A binder for this site on RNA polymerase subunit sigma-70 from Bacteroidota faces a mixed chemical problem: aromatic and aliphatic side chains lie right beside charged ones. It has to cover the greasy surface without stranding a charge away from water.

Target sequence: MEGCIRKESKAQETLYKAYFGYALSVALLYSNSRDEAVETVDDSFMKVFSEIARFNPAQSFKGWLRKIVINTAIDRIRRNSRNRLLQEELPDWIPNDTPGVESSLSAGEIAAMLGNLPHIHKTVFCLFDIEGYSHEEISKKLKIPESTSRVYLTRARKRMRELYEYNFNHKPGRS

Starting minibinder, 73 residues: MVERLIEGFLDDPEAIEQARKELPPELFERGQEAGREYRARPTDEAEAQLLAVRTALAILAPDFYDRFLDRVR

Modelled complex:
């Protein structure tokens, strides 16, 4: 019995290490801090380990893991929605010598820009524009009206475009 | 979703031509390259590039991007 547990533990460690970076990149989109994202990832892998025997190998494991990470993050958001996470102040976005010379976004730049949004706006943006959920599905996941989901998306997109234009677009006006 | 975005950049000739006309050239080319890499090998790097393309579409060309997402109806 202990030998089987040790084999499962080593297999679990291997799986965790193989997918930790991917899972963290997903969790960061729905988290206010790296520490929160790591906690979400760890919670997600507990669910993975308890459910992997029922995973359908004909389906994408990364896709299945991604849904677990997102749902875990949303559960945490709903538990803390009226607490510190939503009240954590975001700095005003102020351009500095950040390379506005890049005409396209990188994944790191996207994460930094999303960090300037209220958590709920960022969450709706990611669920709709990145994951492709409908406003009806988002409404059910977050327990908000569909109309509220639409408003949050509009605000998130506007803020993201302002951040992009301020950081990357306004430099080329000299030529 | 992801597959619909890739179809619009790589598979559907009318969607490809529309994307070429409506998007900045660099974004169009990034979309095609990210789509090819993801289709060939969906690595973390390929997903990161596709994430960047999706985000750029959502903020810089939202009407174009919403047509991709709304194709279900």
């Amino acid at each position: 019995m202990e030998g089987c547990i040790r084999k499962e533990s080593k297999a679990q460690e291997t799986l965790y290490k193989a997918y930790f970076g991917y899972a963290l990149s997903v969790a960061l989109l729905y988290s206010n801090s790296r520490d929160e994202a790591v906690e979400t990832v760890d919670d997600s892998f507990m669910k993975v380990f308890s459910e992997i025997a029922r995973f359908n190998p004909a389906q994408s494991f990364k896709g299945w893991l991604r849904k677990i990470v997102i749902n875990t993050a949303i559960d945490r958001i709903r538990r803390n929605s009226r607490n510190r996470l939503l009240q954590e102040e975001l700095p005003d976005w102020i351009p500095n010598d950040t390379p506005g010379v890049e005409s396209s976004l990188s994944a790191g730049e996207i994460a930094a820009m999303l960090g300037n949004l209220p958590h709920i706006h960022k969450t709706v943006f990611c669920l709709f524009d990145i994951e492709g959920y409908s406003h009806e599905e988002i409404s059910k996941k977050l327990k908000i009206p569909e109309s509220t989901s639409r408003v949050y998306l509009t605000r998130a997109r506007k803020r993201m475009r302002e951040l992009y234009e301020y950081n990357f677009n306004h430099k080329p006006g000299r030529s | 979703m992801v597959e619909r975005l890739i179809e619009g950049f790589l598979d559907d000739p009318e969607a490809i031509e529309q994307a070429r006309k409506e998007l900045p050239p660099e974004l169009f080319e990034r979309g095609q390259e990210a789509g090819r890499e993801y289709r060939a090998r969906p690595t973390d790097e390929a997903e990161a590039q596709l994430l960047a393309v999706r985000t750029a579409l959502a903020i810089l060309a939202p009407d174009f991007y919403d047509r991709f997402l709304d194709r279900v109806r």

All structures here are computed, and each shift in binding reflects a model's assessment of the interface, not a measurement. Every change is in the binder, and each variant is built on and compared with the reference, meaning the best design so far.

## Variant 1: position 58

Alanine 58 to glycine removes a helix 4 methyl group that rests on the target's Phe125 and Asp129. With it introduced, predicted affinity falls sharply. The model finds no reliable binding arrangement, perhaps because the starting interface cannot spare the packing or helix stability that alanine supplies.

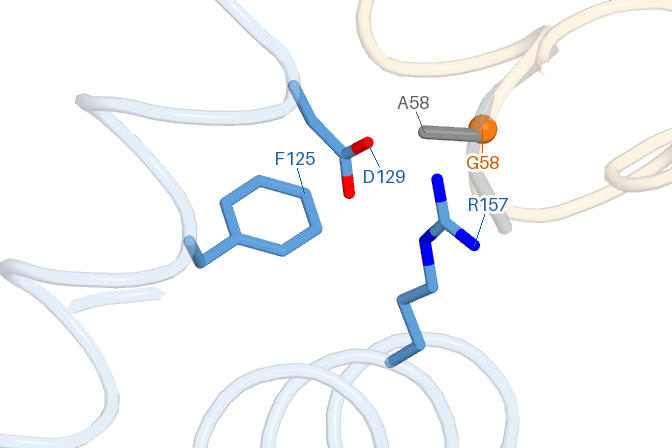
Alanine 58 to glycine near the target's Phe125, Asp129 and Arg157, with the old side chain gray, the new orange and target residues blue. Here and below, any dashes link polar atoms that lie close in one sampled model; only those that persist from model to model count as bonds in the text.

## Variant 2: positions 6 and 37

Isoleucine 6 to alanine, in helix 1, comes with glutamate 37 to serine, in helix 3. Neither original residue consistently touches the target. Were the binder to take on both, the expected result would be a large loss of binding. Its placement becomes uncertain, which contacts don't explain; the binder's own fold may suffer.

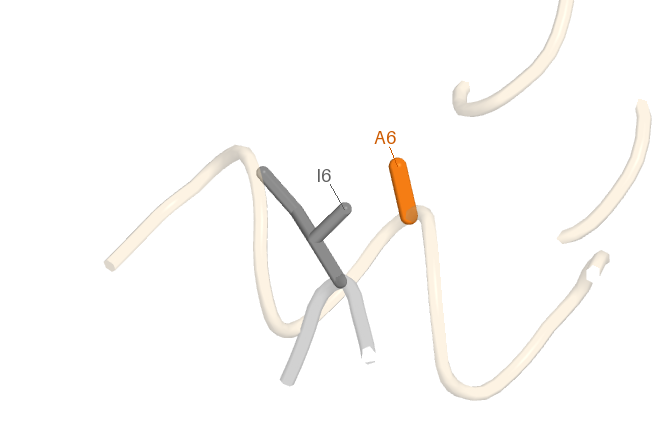
Isoleucine 6 to alanine, with no target residue near enough to draw.

## Variant 3: position 47

Glutamate 47 to tyrosine replaces a helix 4 residue that lies against the target's Tyr22 and forms a salt bridge with its Lys62. Predicted binding strength seems far lower than the reference's. No convincing complex emerges, and the ring may be too bulky for this partly charged spot.

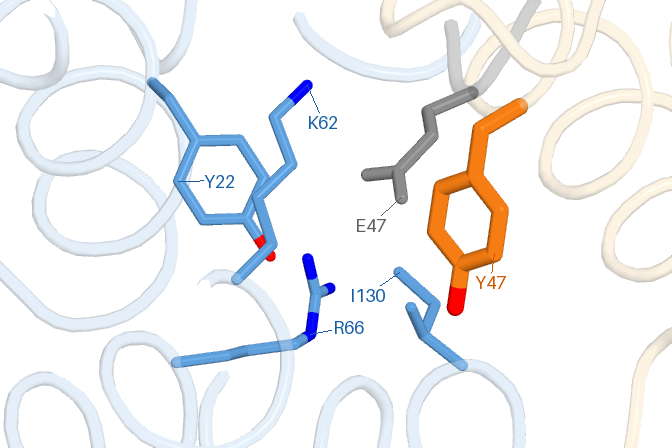
Glutamate 47 to tyrosine beside the target's Tyr22, Lys62, Arg66 and Ile130.

## Variant 4: positions 43 and 44

Threonine 43 to isoleucine alters a loop residue with no lasting contact, while aspartate 44 to isoleucine removes another salt bridge to the target's Lys62. Should both be made, modelled recognition will deteriorate. Binder Ile43 grazes Lys62, and Ile44 meets the target's Gly21. Despite some new contacts elsewhere, binder Thr55 and Ile59 leave the target's Phe125. Either change could be responsible.

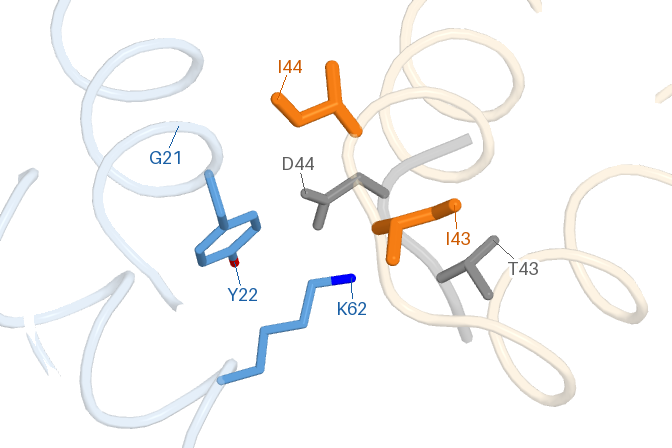
Threonine 43 and aspartate 44 to isoleucine near the target's Gly21, Tyr22 and Lys62.

## Variant 5: positions 51 and 62

Leucine 51 to lysine puts a charge where helix 4 covers the target's Ile130. Proline 62 to glycine alters a helix 5 residue that skims the target's Arg157 and Arg161. Predicted affinity: much worsened. The binder has no dependable placement, and both charge on a greasy patch and a looser backbone are plausible causes.

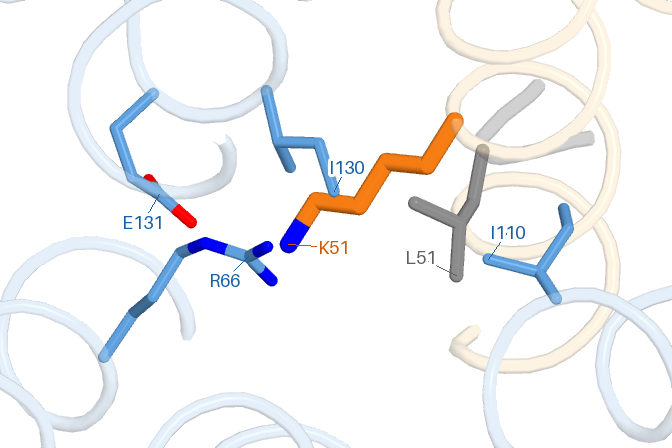
Leucine 51 to lysine, overlaid on the reference pose near the target's Arg66, Ile110, Ile130 and Glu131.

## Variant 6: position 47

Glutamate 47 to methionine puts a long, neutral chain in place of the acid touching the target's Tyr22 and Lys62. Against the target, this variant performs far worse than the reference in the prediction. No clear binding mode appears. Like tyrosine, methionine may be too large and greasy here.

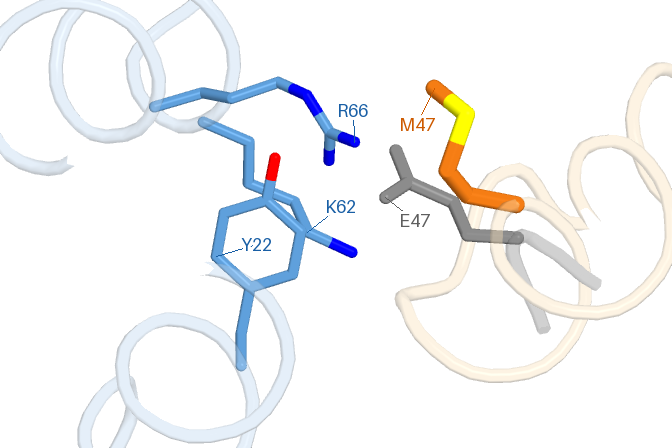
Glutamate 47 to methionine, overlaid on the reference pose near the target's Tyr22, Lys62 and Arg66.

## Variant 7: positions 47 and 69

Glutamate 47 to methionine again removes the acid facing the target's Lys62, now with leucine 69 to alanine, in helix 5, where leucine brushes the target's Asp129. With both introduced, computed affinity drops steeply. The complex is unresolved, but methionine alone does that, so little is learned about position 69.

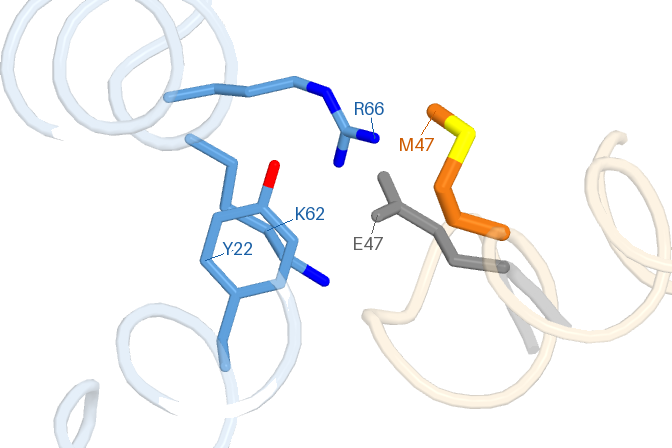
Glutamate 47 to methionine from this pair, overlaid on the reference pose by the target's Tyr22, Lys62 and Arg66.

## Variant 8: position 51

Leucine 51 to asparagine sets a polar amide where leucine meets the target's Ile130. Were the binder to adopt it, a large loss of binding would be expected. The model cannot settle on a complex. Together with the lysine variant, this suggests that the position needs hydrocarbon.

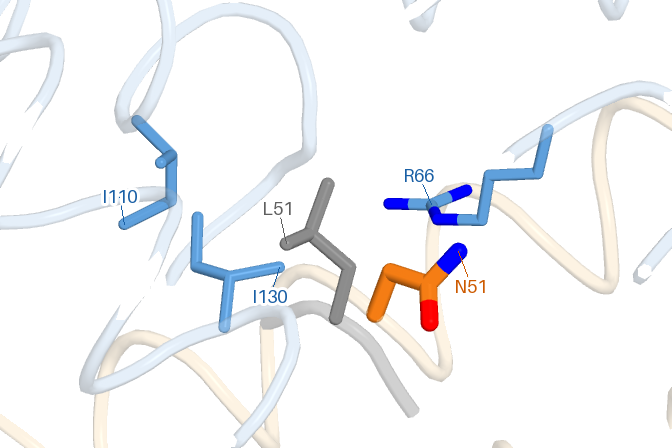
Leucine 51 to asparagine near the target's Arg66, Ile110 and Ile130.

## Variant 9: position 60

Leucine 60 to methionine changes a helix 4 residue resting on the target's Tyr164. Modelled binding strength seems lower than the reference's. Methionine keeps Tyr164 and reaches the target's Arg161 and Glu165, but binder Leu51 comes off the target's Ile130. The longer chain may shift the helix, trading greasy packing for charged neighbours.

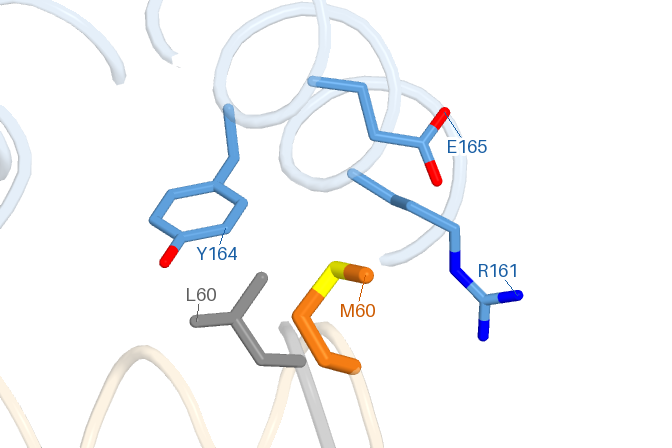
Leucine 60 to methionine by the target's Arg161, Tyr164 and Glu165.

## Variant 10: position 47

Glutamate 47 to serine shortens the side chain that reaches the target's Tyr22 and Lys62. Should it be made, predicted recognition will continue about unaltered, so the reference stays. Serine makes no regular contact, while binder Arg54 moves away from the target's like-charged Arg66. The salt bridge looks dispensable, which points to bulk or greasiness as the trouble with tyrosine and methionine.

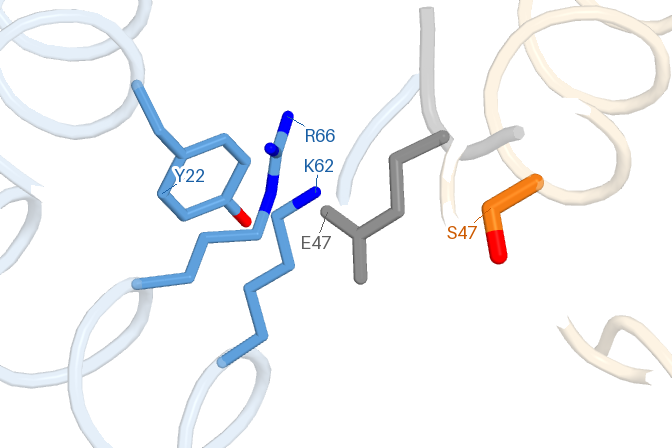
Glutamate 47 to serine near the target's Tyr22, Lys62 and Arg66.

## Variant 11: position 56

Alanine 56 to methionine enlarges a helix 4 residue that only just reaches the target's Leu105. Predicted affinity: greatly improved, making this the new reference. Methionine lies against the target's Tyr164, and a flexible sulfur-containing chain suits an aromatic ring. Binder Leu51 also gains the target's Ala107 and binder Arg73 gains Phe128 and the Gly132 backbone, though binder Thr55 loses Phe125. The benefit may come from reseating the whole binder.

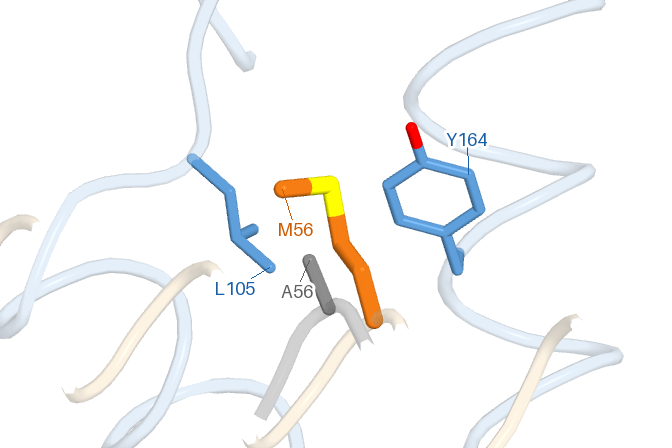
Alanine 56 to methionine with the target's Leu105 and Tyr164.

## Variant 12: positions 30 and 52

Arginine 30 to lysine alters a helix 3 residue now skimming the target's Ser103 to Leu105. Alanine 52 to valine enlarges a helix 4 residue touching that same leucine. Against the target, the pair is predicted to perform better than the reference, and both are carried forward. Binder Lys30 has no stable contact, while Val52 meets the target's Ser106 and Ile110. Binder Leu51 gives up Ile110, and Thr55 gives up Leu105. Valine may fill the space better, but neither change is tested alone.

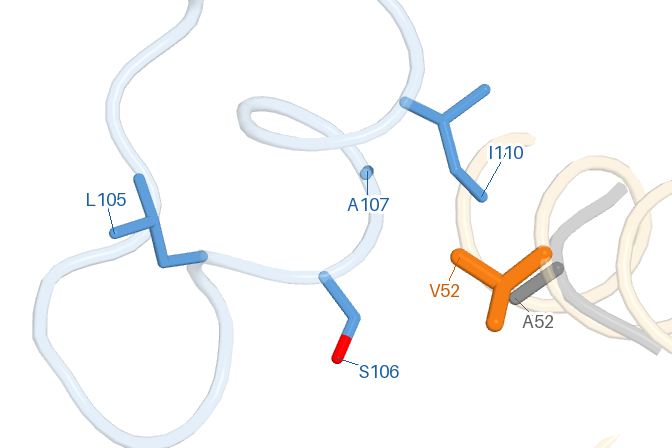
Alanine 52 to valine among the target's Leu105, Ser106, Ala107 and Ile110.

## Variant 13: positions 44 and 58

Aspartate 44 to asparagine neutralizes a partner of the target's Lys62, and alanine 58 to glycine removes the methyl on its Phe125 and Asp129. With both introduced, predicted affinity holds roughly steady, and neither is kept. Binder Asn44 hydrogen bonds to Lys62, and the Gly58 backbone to the target's Arg157. Unlike in variant 1, glycine is tolerated, possibly because the interface now has more support elsewhere.

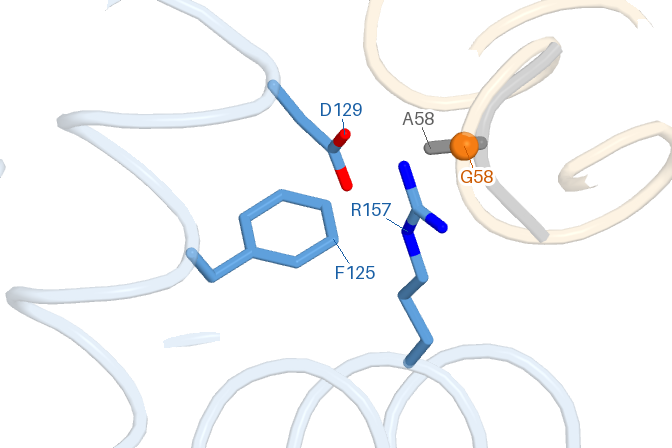
Alanine 58 to glycine by the target's Phe125, Asp129 and Arg157.

## Variant 14: positions 1 and 60

Methionine 1 to tyrosine changes a terminal residue that grazes the target's Asp129 to Gly132. Leucine 60 to alanine trims the contact with its Tyr164. Were the binder to take on both, the computed result would be a large loss of binding. Binder Tyr1 meets the target's Glu131 and Gly132, while Ala60 merely brushes Arg161. Binder Met56 regains Tyr164, a contact not steady in this reference. Losing leucine is a likely cause, though tyrosine may contribute.

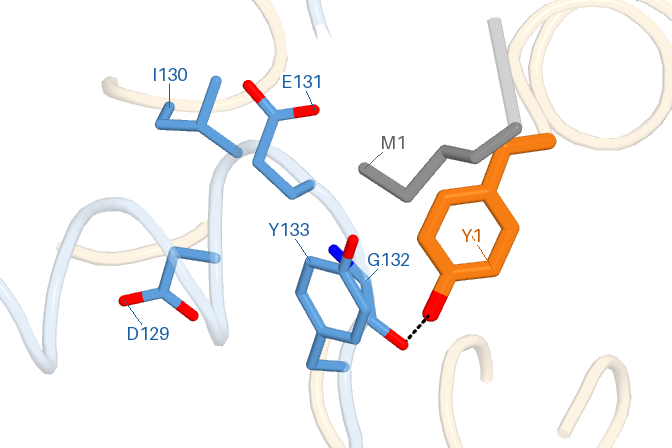
Methionine 1 to tyrosine beside the target's Asp129 to Tyr133.

## Variant 15: position 54

Arginine 54 to lysine swaps a helix 4 residue that lies on the target's Ile130 and hydrogen bonds to its backbone. Predicted binding strength seems about level with the reference's, so arginine stays. Lysine preserves both interactions, presumably because it too offers a hydrocarbon stem and a donor tip.

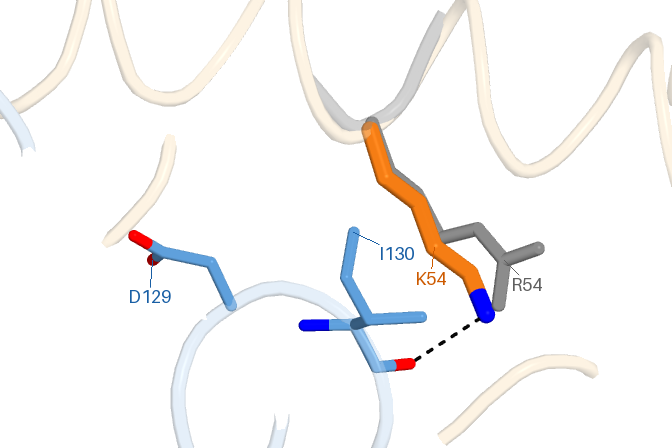
Arginine 54 to lysine by the target's Asp129 and Ile130.

## Variant 16: positions 58 and 69

Alanine 58 to valine adds bulk against the target's Phe125 and Asp129, and leucine 69 to arginine adds charge against its Phe128. Should both be made, modelled recognition will deteriorate badly. The old contacts persist, binder Val58 also touches the target's Arg157, and binder Arg69 hydrogen bonds to the target's Gly132 and Tyr133 backbone. These additions don't explain the drop; crowding or a partly buried charge might.

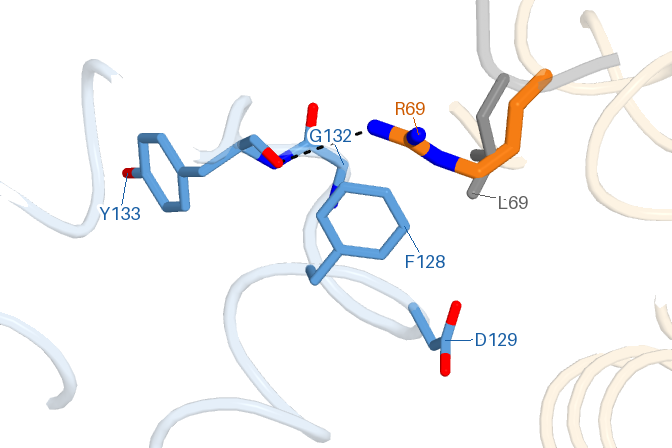
Leucine 69 to arginine near the target's Phe128, Asp129, Gly132 and Tyr133.

## Variant 17: positions 55 and 58

Threonine 55 to valine removes a hydroxyl from a helix 4 residue touching the target's Ile110 and Phe125. Alanine 58 to glycine again removes the methyl on its Phe125 and Asp129. Predicted affinity: essentially maintained, and the reference stands. Binder Val55, shaped much like threonine, adds the target's Ile130, and the Gly58 backbone again bonds to Arg157. Both may be neutral, or they may offset each other.

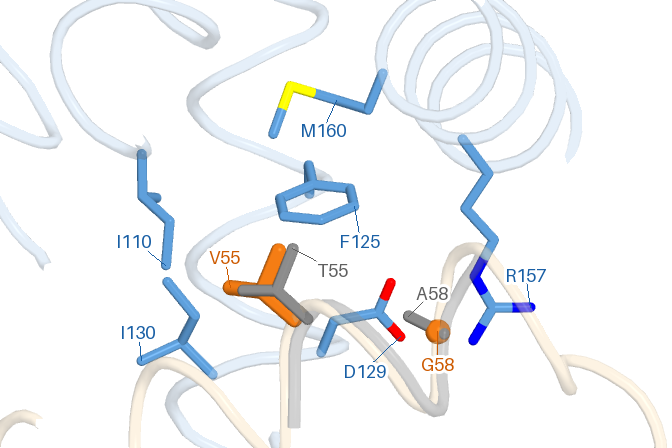
Threonine 55 to valine and alanine 58 to glycine among the target's Ile110, Phe125, Asp129, Ile130, Arg157 and Met160.

## What this target wants

The best design is variant 12, which carries alanine 56 to methionine, arginine 30 to lysine and alanine 52 to valine. It is predicted to bind far better than the start, with a confidently modelled interface.

Final sequence: MVERLIEGFLDDPEAIEQARKELPPELFEKGQEAGREYRARPTDEAEAQLLVVRTMLAILAPDFYDRFLDRVR

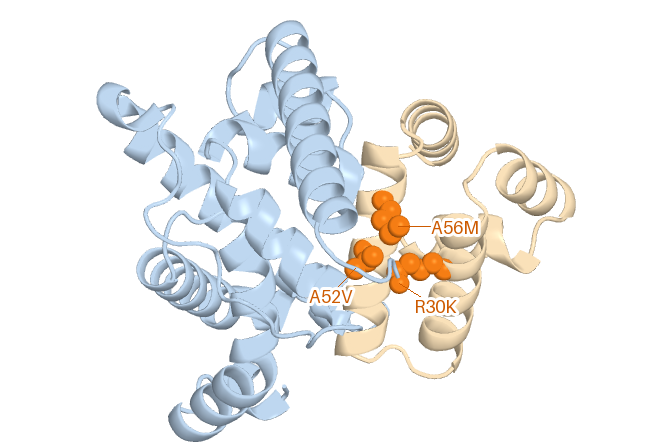
The final complex, with the target pale blue, the binder pale orange and the changed side chains as orange spheres.

The predictions favor a largely hydrophobic face on binder helix 4. Leu51 covers the target's Ile130, Val52 its Ser106 and Ile110, and threonine or valine at 55 its Ile110 and Phe125. Binder Ile59 meets the target's Met160, Arg161 and Tyr164, and Leu60 shares that tyrosine. Methionine at 56 gives the clearest predicted gain, although it has no steady contact in the final model. At 58, facing the target's Phe125 and Asp129, alanine is the safest choice.

Around that face, the predictions accept aspartate or asparagine at 44 by the target's Lys62, glutamate or serine at 47, and arginine or lysine at 54. Binder Tyr65 and Asp66, neither of them varied, engage the target's Asp129 and Arg157 respectively, while binder Leu69 and Arg73 cover its Phe128.

The predictions disfavor polar residues at 51, large hydrophobic ones at 47 and methionine at 60. On the weaker evidence of paired changes, also avoid isoleucine at 43 and 44, alanine at 60, valine at 58 with arginine at 69, and trimming positions 6 and 37 away from the interface.